# An antibody Fv against a DUF1476 protein

The binder covers a mostly helical surface of a DUF1476 domain-containing protein from Polymorphobacter, where exposed phenylalanines and small nonpolar side chains lie among acidic and basic ones. All structures and binding effects described here are predicted by computation, and none has been measured.

Target sequence: MTTFDEREAGFEAKFTHDADVEFRIVARANKLLGTWAAGKLGMTPEASEDYARTVVHAEFEKAGHQGVFDKIFSDLAVRGIGISAADVRAAMDATQAEARHQIMDVA

Starting Fv: VH: QVQLQQPGAELVKPGASVKLSCKASGYTFTDYFMHWVKQRPGRGLEWIGRIYPKNGETKYNEKFKSKATLTVDKPSSTAYMQLSSLTSEDSAVYYCARGLNYYYFVFRYWGQGTTVTVSS VL: QAVVTQESALTTSPGETVTLTCRSSTGFDDEFNLVNWVQEKPDHLFTGLIGGTDYRFPGVPARFSGSLIGNKAALTITGAQTEDEAIYFCALRVGGRAVFGGGTKLTVL

Co-folded model of the target and the binder:
Amino acid sequence: MTTFDEREAGFEAKFTHDADVEFRIVARANKLLGTWAAGKLGMTPEASEDYARTVVHAEFEKAGHQGVFDKIFSDLAVRGIGISAADVRAAMDATQAEARHQIMDVA
Amino acid sequence: QVQLQQPGAELVKPGASVKLSCKASGYTFTDYFMHWVKQRPGRGLEWIGRIYPKNGETKYNEKFKSKATLTVDKPSSTAYMQLSSLTSEDSAVYYCARGLNYYYFVFRYWGQGTTVTVSS
Amino acid sequence: QAVVTQESALTTSPGETVTLTCRSSTGFDDEFNLVNWVQEKPDHLFTGLIGGTDYRFPGVPARFSGSLIGNKAALTITGAQTEDEAIYFCALRVGGRAVFGGGTKLTVL
Repeated sequence: MTTFDEREAGFEAKFTHDADVEFRIVARANKLLGTWAAGKLGMTPEASEDYARTVVHAEFEKAGHQGVFDKIFSDLAVRGIGISAADVRAAMDATQAEARHQIMDVA
Repeated sequence: QVQLQQPGAELVKPGASVKLSCKASGYTFTDYFMHWVKQRPGRGLEWIGRIYPKNGETKYNEKFKSKATLTVDKPSSTAYMQLSSLTSEDSAVYYCARGLNYYYFVFRYWGQGTTVTVSS
Repeated sequence: QAVVTQESALTTSPGETVTLTCRSSTGFDDEFNLVNWVQEKPDHLFTGLIGGTDYRFPGVPARFSGSLIGNKAALTITGAQTEDEAIYFCALRVGGRAVFGGGTKLTVL
């Protein structure tokens, strides 16, 4: 096992130990990210909630968060929104951090 | 096309062990969790456990912790479940089902199941 | 321990709308407590239909839909067909584990 594999294994083991908390953080992060993207798309509050559900659905199509990234980046690009791939990844990081704050403060 | 290939049947004696295979194709094996499910007539479905092929990490239903051992062979894209100390209660159909990740559980793709018969 | 309950059997006719339900002691919501629907056809042919309560997987006929109705998860078949005769299971995540309902046998006459 390489050093990278050892770190990967250690992370995954710890992550599995806290699985219910981490699940809730991911679920909240996807909701927040969908809201962020809906804002960029100029959606109403009602449409924004519907859109956020479609972001969660993108998680079900591919492993990892690539499905979510692909959906949001494509939706923005089709509408001509000048948001880069780096901006989308930064939003994903920011919403993950905010979701962790929201879930851990309640738990 | 995603496929999970399982042998159709295994006939085994009480007290023995059996190792069931599930060969995956049509996707990146290490990216998705693999779940194992037991079905007996009239008893519905019982979740046995799951394994993450990337690192071999497992989670088991406590009912099956001393019965089942989940492993993978990454080069062959094959998941395995070993059942030990077999009794008639272990006679069932056993399925592998592709999951998704640590967070969201889905069961979109299933193998056709291996019928294990433990004959006295 | 989570208790997941489904109707044991339902009968419908071709062209009719039928709704199968799934109740859990954990309850359901649209963010955390989500449900899967799985179809078993003869000769142990299992196929996932819906994940995340309402996401229909690609390739699943549009007549299948998932939703929440009150405190239950629902699988609705709009315009049932004879090939929809099958056993339908709901499943949910509880504490990092999957828990299946007892299954509903749907007969289409």

Numbering runs sequentially along each chain, not by an antibody scheme. Binder residues carry VH or VL, and residues without a prefix belong to the target. Each variant is built on and compared with the incumbent, the best design so far.

## The edges of the site

The first swap is VL Y55L in CDR-L2, where the tyrosine lies against H57, F60 and E61 and hydrogen-bonds to E61. From what the model says, it likely diminishes binding. Leucine keeps H57 and F60 but loses E61, and VH Y32 gives up its hydrogen bond to the A63 backbone. The shorter side chain probably lacks the reach to span this patch.

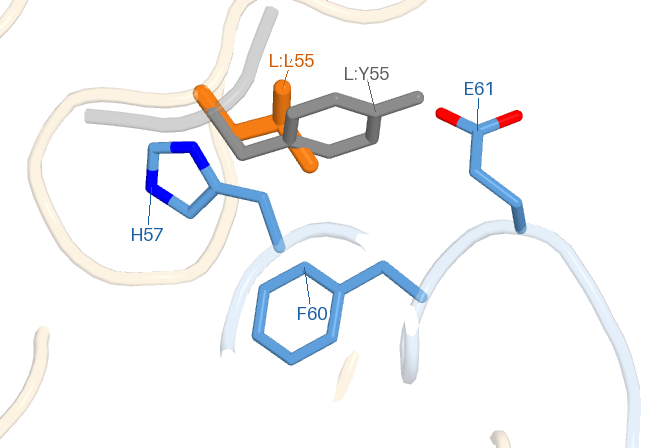
VL Y55L beside H57, F60 and E61, with the old side chain in gray, the new one in orange and target residues in blue. Only one of the repeated predictions is pictured each time, with dashes for its possible hydrogen bonds; a bond that most other predictions lack is treated as absent in the text.

Next comes VH Y32F with VL L34V. The CDR-H1 tyrosine rests on A63 and bonds to its backbone, while the CDR-L1 leucine only grazes F60. Computed against the incumbent, the outcome is about flat for binding, so the pair is not kept. The phenylalanine makes no lasting contact, but VH D31 picks up A63, the valine meets F23 and VH Y104 gains V26. These gains may offset the loss.

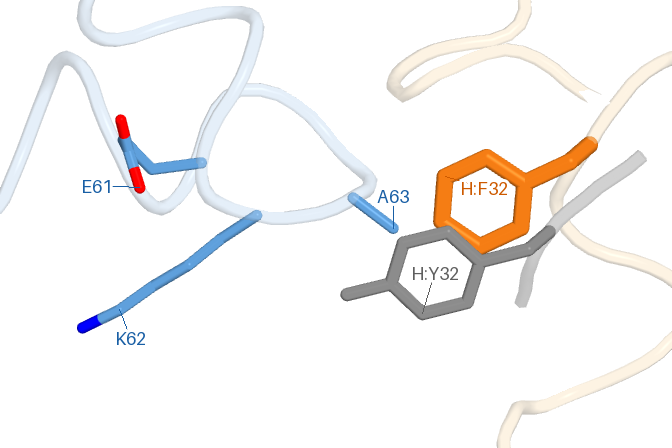
VH Y32F with E61, K62 and A63.

VH Y102K comes together with VL F32Q/L34K. VH Y102, in CDR-H3, touches E12 and F15. In CDR-L1, VL F32 covers F23, R24 and A27, and VL L34 brushes F60. With these swaps, the predicted association seems to deteriorate sharply. The model cannot place the binder reliably, so new contacts are unknown. Polar and charged groups may suit the phenylalanine-rich surface poorly, though no single swap can be blamed.

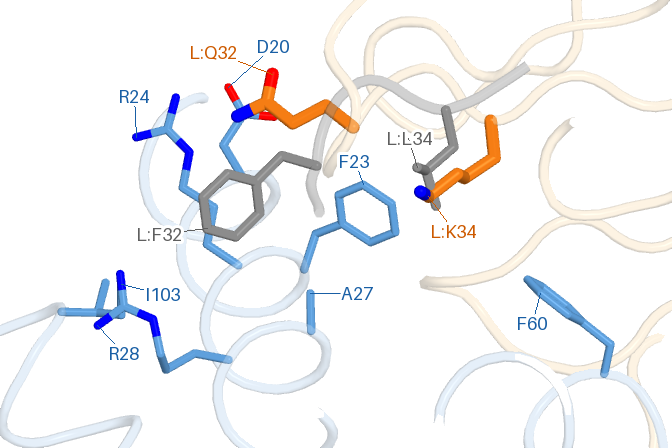
VL F32Q/L34K with target residues including F23, R24, A27 and F60.

Another variant combines VH L100W with VL E31D/G51Y. The CDR-H3 leucine sits on F60, the CDR-L1 glutamate forms a salt bridge with R28, and the framework glycine just reaches F60. The model suggests that this combination greatly diminishes binding. Again there is no trustworthy pose. Large rings could crowd F60, or the shorter acid could fall short of R28.

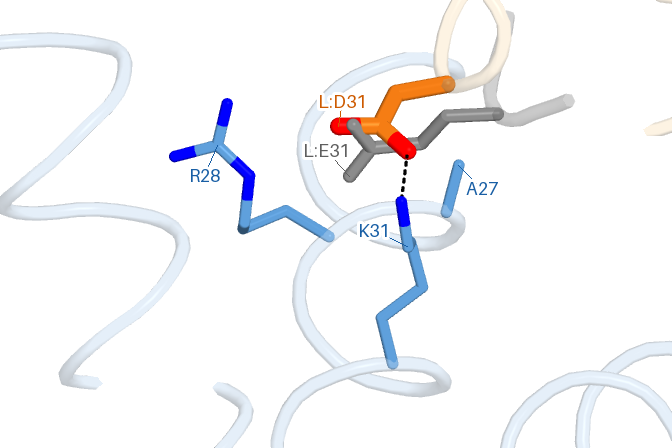
VL E31D with A27, R28 and K31.

## Around F60

VL Y55N revisits the tyrosine that spans H57, F60 and E61. Set against the incumbent, the computed outcome is negative for binding. Asparagine retains only F60, and VH Y32 leaves A63, although VH Y103 gains H65. Since a small polar residue and leucine both fall short, the position probably needs tyrosine's length and broad ring.

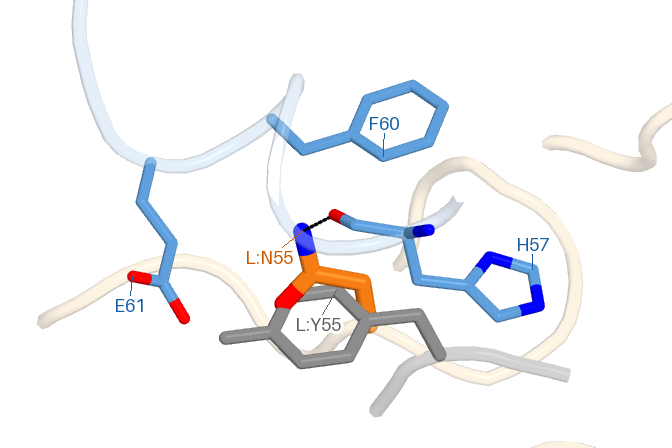
VL Y55N with H57, F60 and E61.

VH V106Y enlarges a CDR-H3 valine that presses on F60. With this swap, the modelled association seems to weaken. Tyrosine still touches F60 but finds no new partner, while VH Y32 loses A63 and VL Y55 no longer packs against E61. The bulky ring may push neighboring loops out of position.

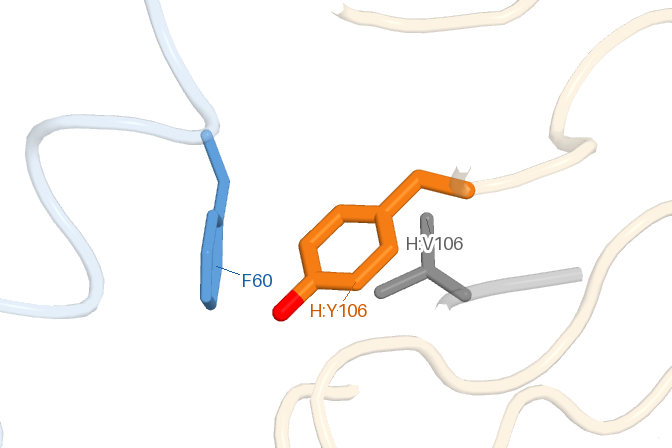
VH V106Y with F60.

## CDR-H3 and the F23 face

VH Y103F removes the hydroxyl from a CDR-H3 ring lying on E22, F23 and V26. From what the model says, it likely has little effect on binding, and the incumbent stays. Phenylalanine keeps those partners and adds H65, while the VH Y32 hydrogen bond disappears. In this setting, the ring appears to do most of the work.

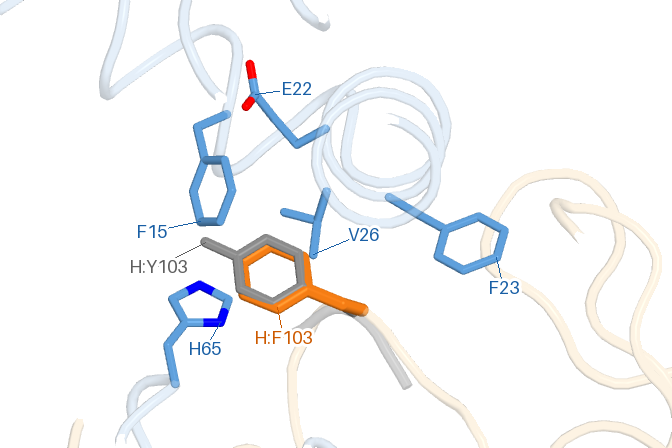
VH Y103F with F15, E22, F23, V26 and H65.

VH Y52N/Y103F repeats that swap over E22, F23 and V26, and also replaces a CDR-H2 tyrosine that skims E12. The computed comparison is again about flat for binding, and neither swap is kept. The asparagine has no stable partner, and the phenylalanine preserves the original packing. VH D31 gains A63 as VH Y32 loses its bond there. VH Y52 probably contributes little.

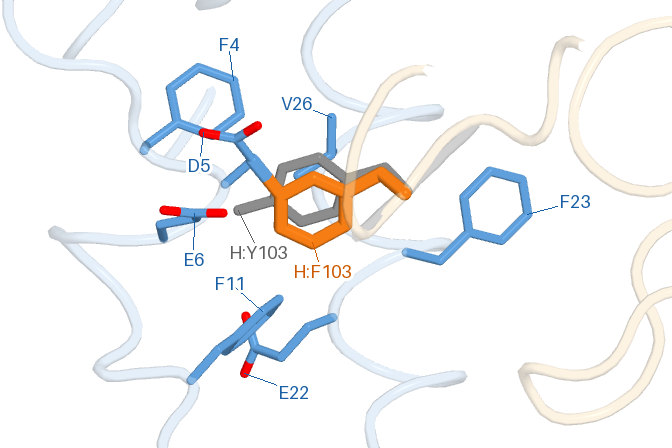
VH Y103F with target residues including E22, F23 and V26.

VH L100F with VL F32M changes the leucine on F60 and the ring over F23, R24 and A27. With this pair, the predicted association seems to deteriorate. The new phenylalanine spreads across E59, F60, K62 and A63, but methionine misses A27. Among other shifts, VL Y55 loses its packing on E61. Broader contact in one loop may not repay a poorer fit elsewhere.

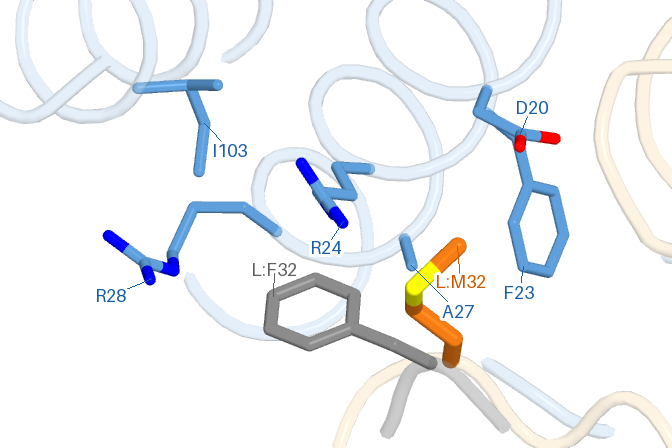
VL F32M with target residues including F23, R24 and A27.

VH Y102R replaces the tyrosine that touches E12 and F15. The model indicates that it likely enhances binding, and this variant becomes the incumbent. Arginine holds no steady contact, and the VH Y32 hydrogen bond is lost, so the contacts do not explain the gain. Attraction to nearby acidic residues is only a possibility, as lysine here was part of a variant that fared badly.

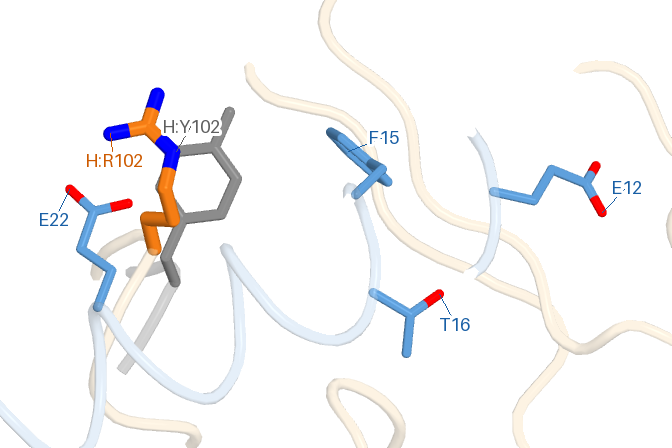
VH Y102R with E12, F15, T16 and E22.

VH Y103H with VL F32L alters two rings that share F23, the first also touching E22 and V26, the second R24 and A27. Computed against the arginine-bearing incumbent, the outcome is negative for binding. Histidine loses F23, leucine loses A27, VH Y104 leaves V56, and VL E31 loses its packing on R28 and a salt bridge to K31. A new bridge from VL D29 to R24 apparently cannot make up for the reduced coverage.

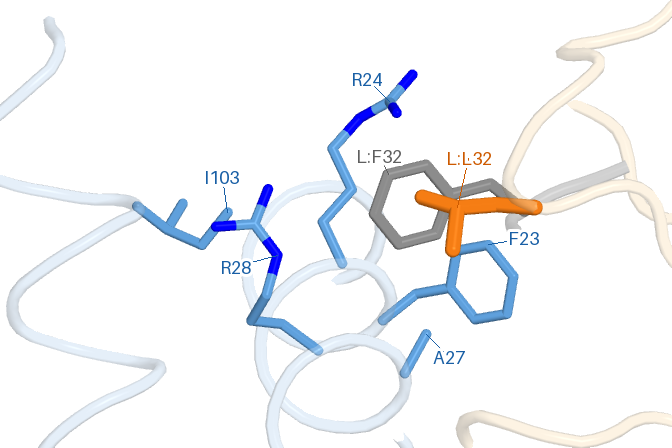
VL F32L with target residues including F23, R24 and A27.

## The charged border and neighboring loops

VH T58M comes with VL E31Q/R93Y. The CDR-H2 threonine has no regular partner, whereas VL E31 now bridges R28 and K31. VL R93, in CDR-L3, pairs with D20, bonds to the A19 backbone and lies on F23. With these swaps, the modelled association seems to deteriorate severely. No reliable pose emerges. Removing both complementary charges is a plausible cause, though neither is tested alone.

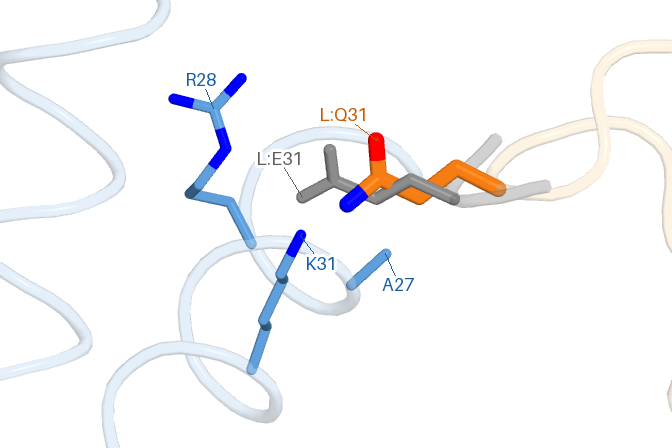
VL E31Q with A27, R28 and K31.

VH K59N with VL D54R replaces a CDR-H2 lysine that grazes T16 and a CDR-L2 aspartate hydrogen-bonded to H57. From what the model says, the pair likely enhances binding, and it joins VH Y102R in the incumbent. The asparagine makes no steady contact, and the new arginine lies against R53 despite their like charges. VL E31 gains A27 and VL F32 gains R28, but VL R93 loses its bridge to D20. These mixed changes do not clearly account for the improvement.

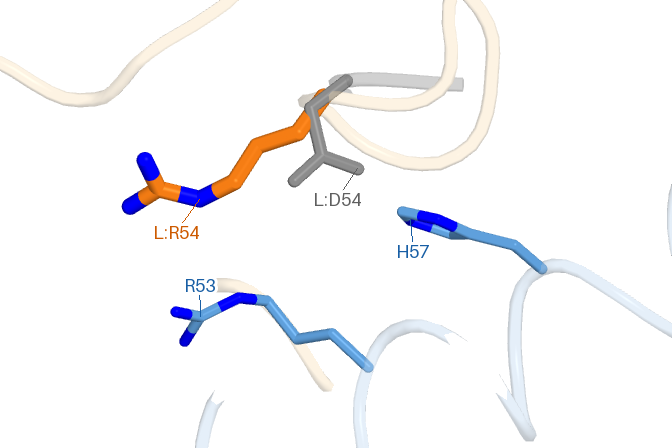
VL D54R with R53 and H57.

VH R102Y/V106L with VL R54D restores two starting residues and lengthens the valine on F60. In the incumbent, VH R102 forms a salt bridge with E22 and VL R54 sits against R53. The computed outcome is positive for binding, and all three swaps are carried forward. The aspartate bridges R53 and bonds to H57, the leucine packs on F60, and the tyrosine only skims H17. VH N101 bonds to the E59 backbone, VH Y104 gains A27, and VH Y103 trades E22 for H65, while VH L100 leaves F60. Turning repulsion into attraction at R53 may help, as may leucine's fit, but their shares cannot be separated.

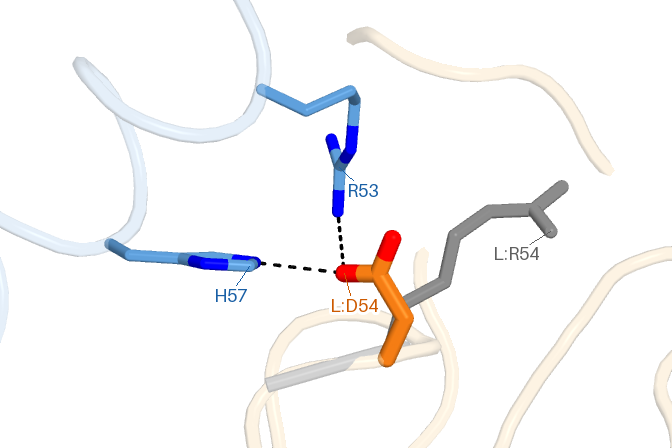
VL R54D with R53 and H57.

VH Y103F is tried on this incumbent, where the tyrosine lies on V26 and H65. With the swap, the predicted association seems to deteriorate sharply, and the tyrosine stays. Phenylalanine leaves H65 and covers E22, F23 and V26, while VH Y104 loses A27. VH L100 regains F60 and VL R93 bonds to the A19 backbone, so the contacts do not explain so large a drop. The same swap was neutral earlier, which suggests that its effect depends on how the surrounding loop sits.

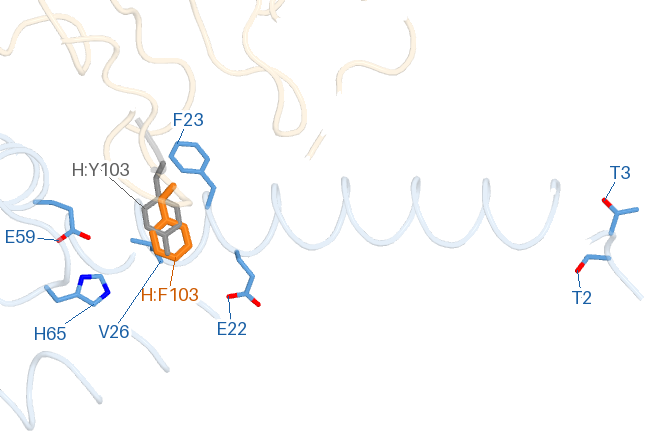
VH Y103F with target residues including E22, F23, V26 and H65.

## The whole interface

The best design is the incumbent produced by VH R102Y/V106L with VL R54D. It has a confidently modelled interface and is predicted to bind far better than the start. After the reversions, it differs from the start only by VH K59N/V106L, neither of which was tested alone.

Best design: VH: QVQLQQPGAELVKPGASVKLSCKASGYTFTDYFMHWVKQRPGRGLEWIGRIYPKNGETNYNEKFKSKATLTVDKPSSTAYMQLSSLTSEDSAVYYCARGLNYYYFLFRYWGQGTTVTVSS VL: QAVVTQESALTTSPGETVTLTCRSSTGFDDEFNLVNWVQEKPDHLFTGLIGGTDYRFPGVPARFSGSLIGNKAALTITGAQTEDEAIYFCALRVGGRAVFGGGTKLTVL

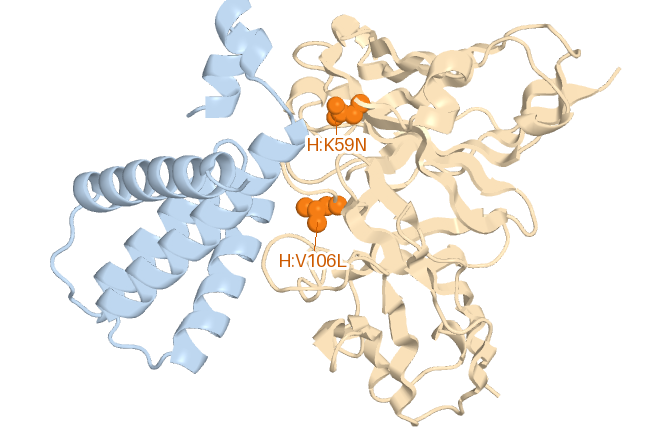
The final complex, with the target in pale blue, the binder in pale orange and side chains that differ from the start as orange spheres.

The predictions favor aromatic coverage of the helical face. VH Y104, never swapped, spans F23, A27, V56, E59 and F60 and hydrogen-bonds to N30. Around it, they favor tyrosine at VH 103 for V26 and H65, phenylalanine at VL 32 for F23, R24 and A27, and tyrosine at VL 55 for H57, F60 and E61. VH 106 appears to suit an aliphatic side chain such as leucine against F60.

At the border, the best model pairs opposite charges: VL E31 with R28 and K31, VL D54 with R53, and VL R93 with D20. The predictions argue against shrinking VL Y55 or putting tyrosine at VH 106. Less directly, they discourage replacing VL F32, crowding F60 with large rings, or removing the charges at VL 31 and VL 93 together. They also warn against assuming that a swap tolerated in one design, such as VH Y103F, will be tolerated in the next.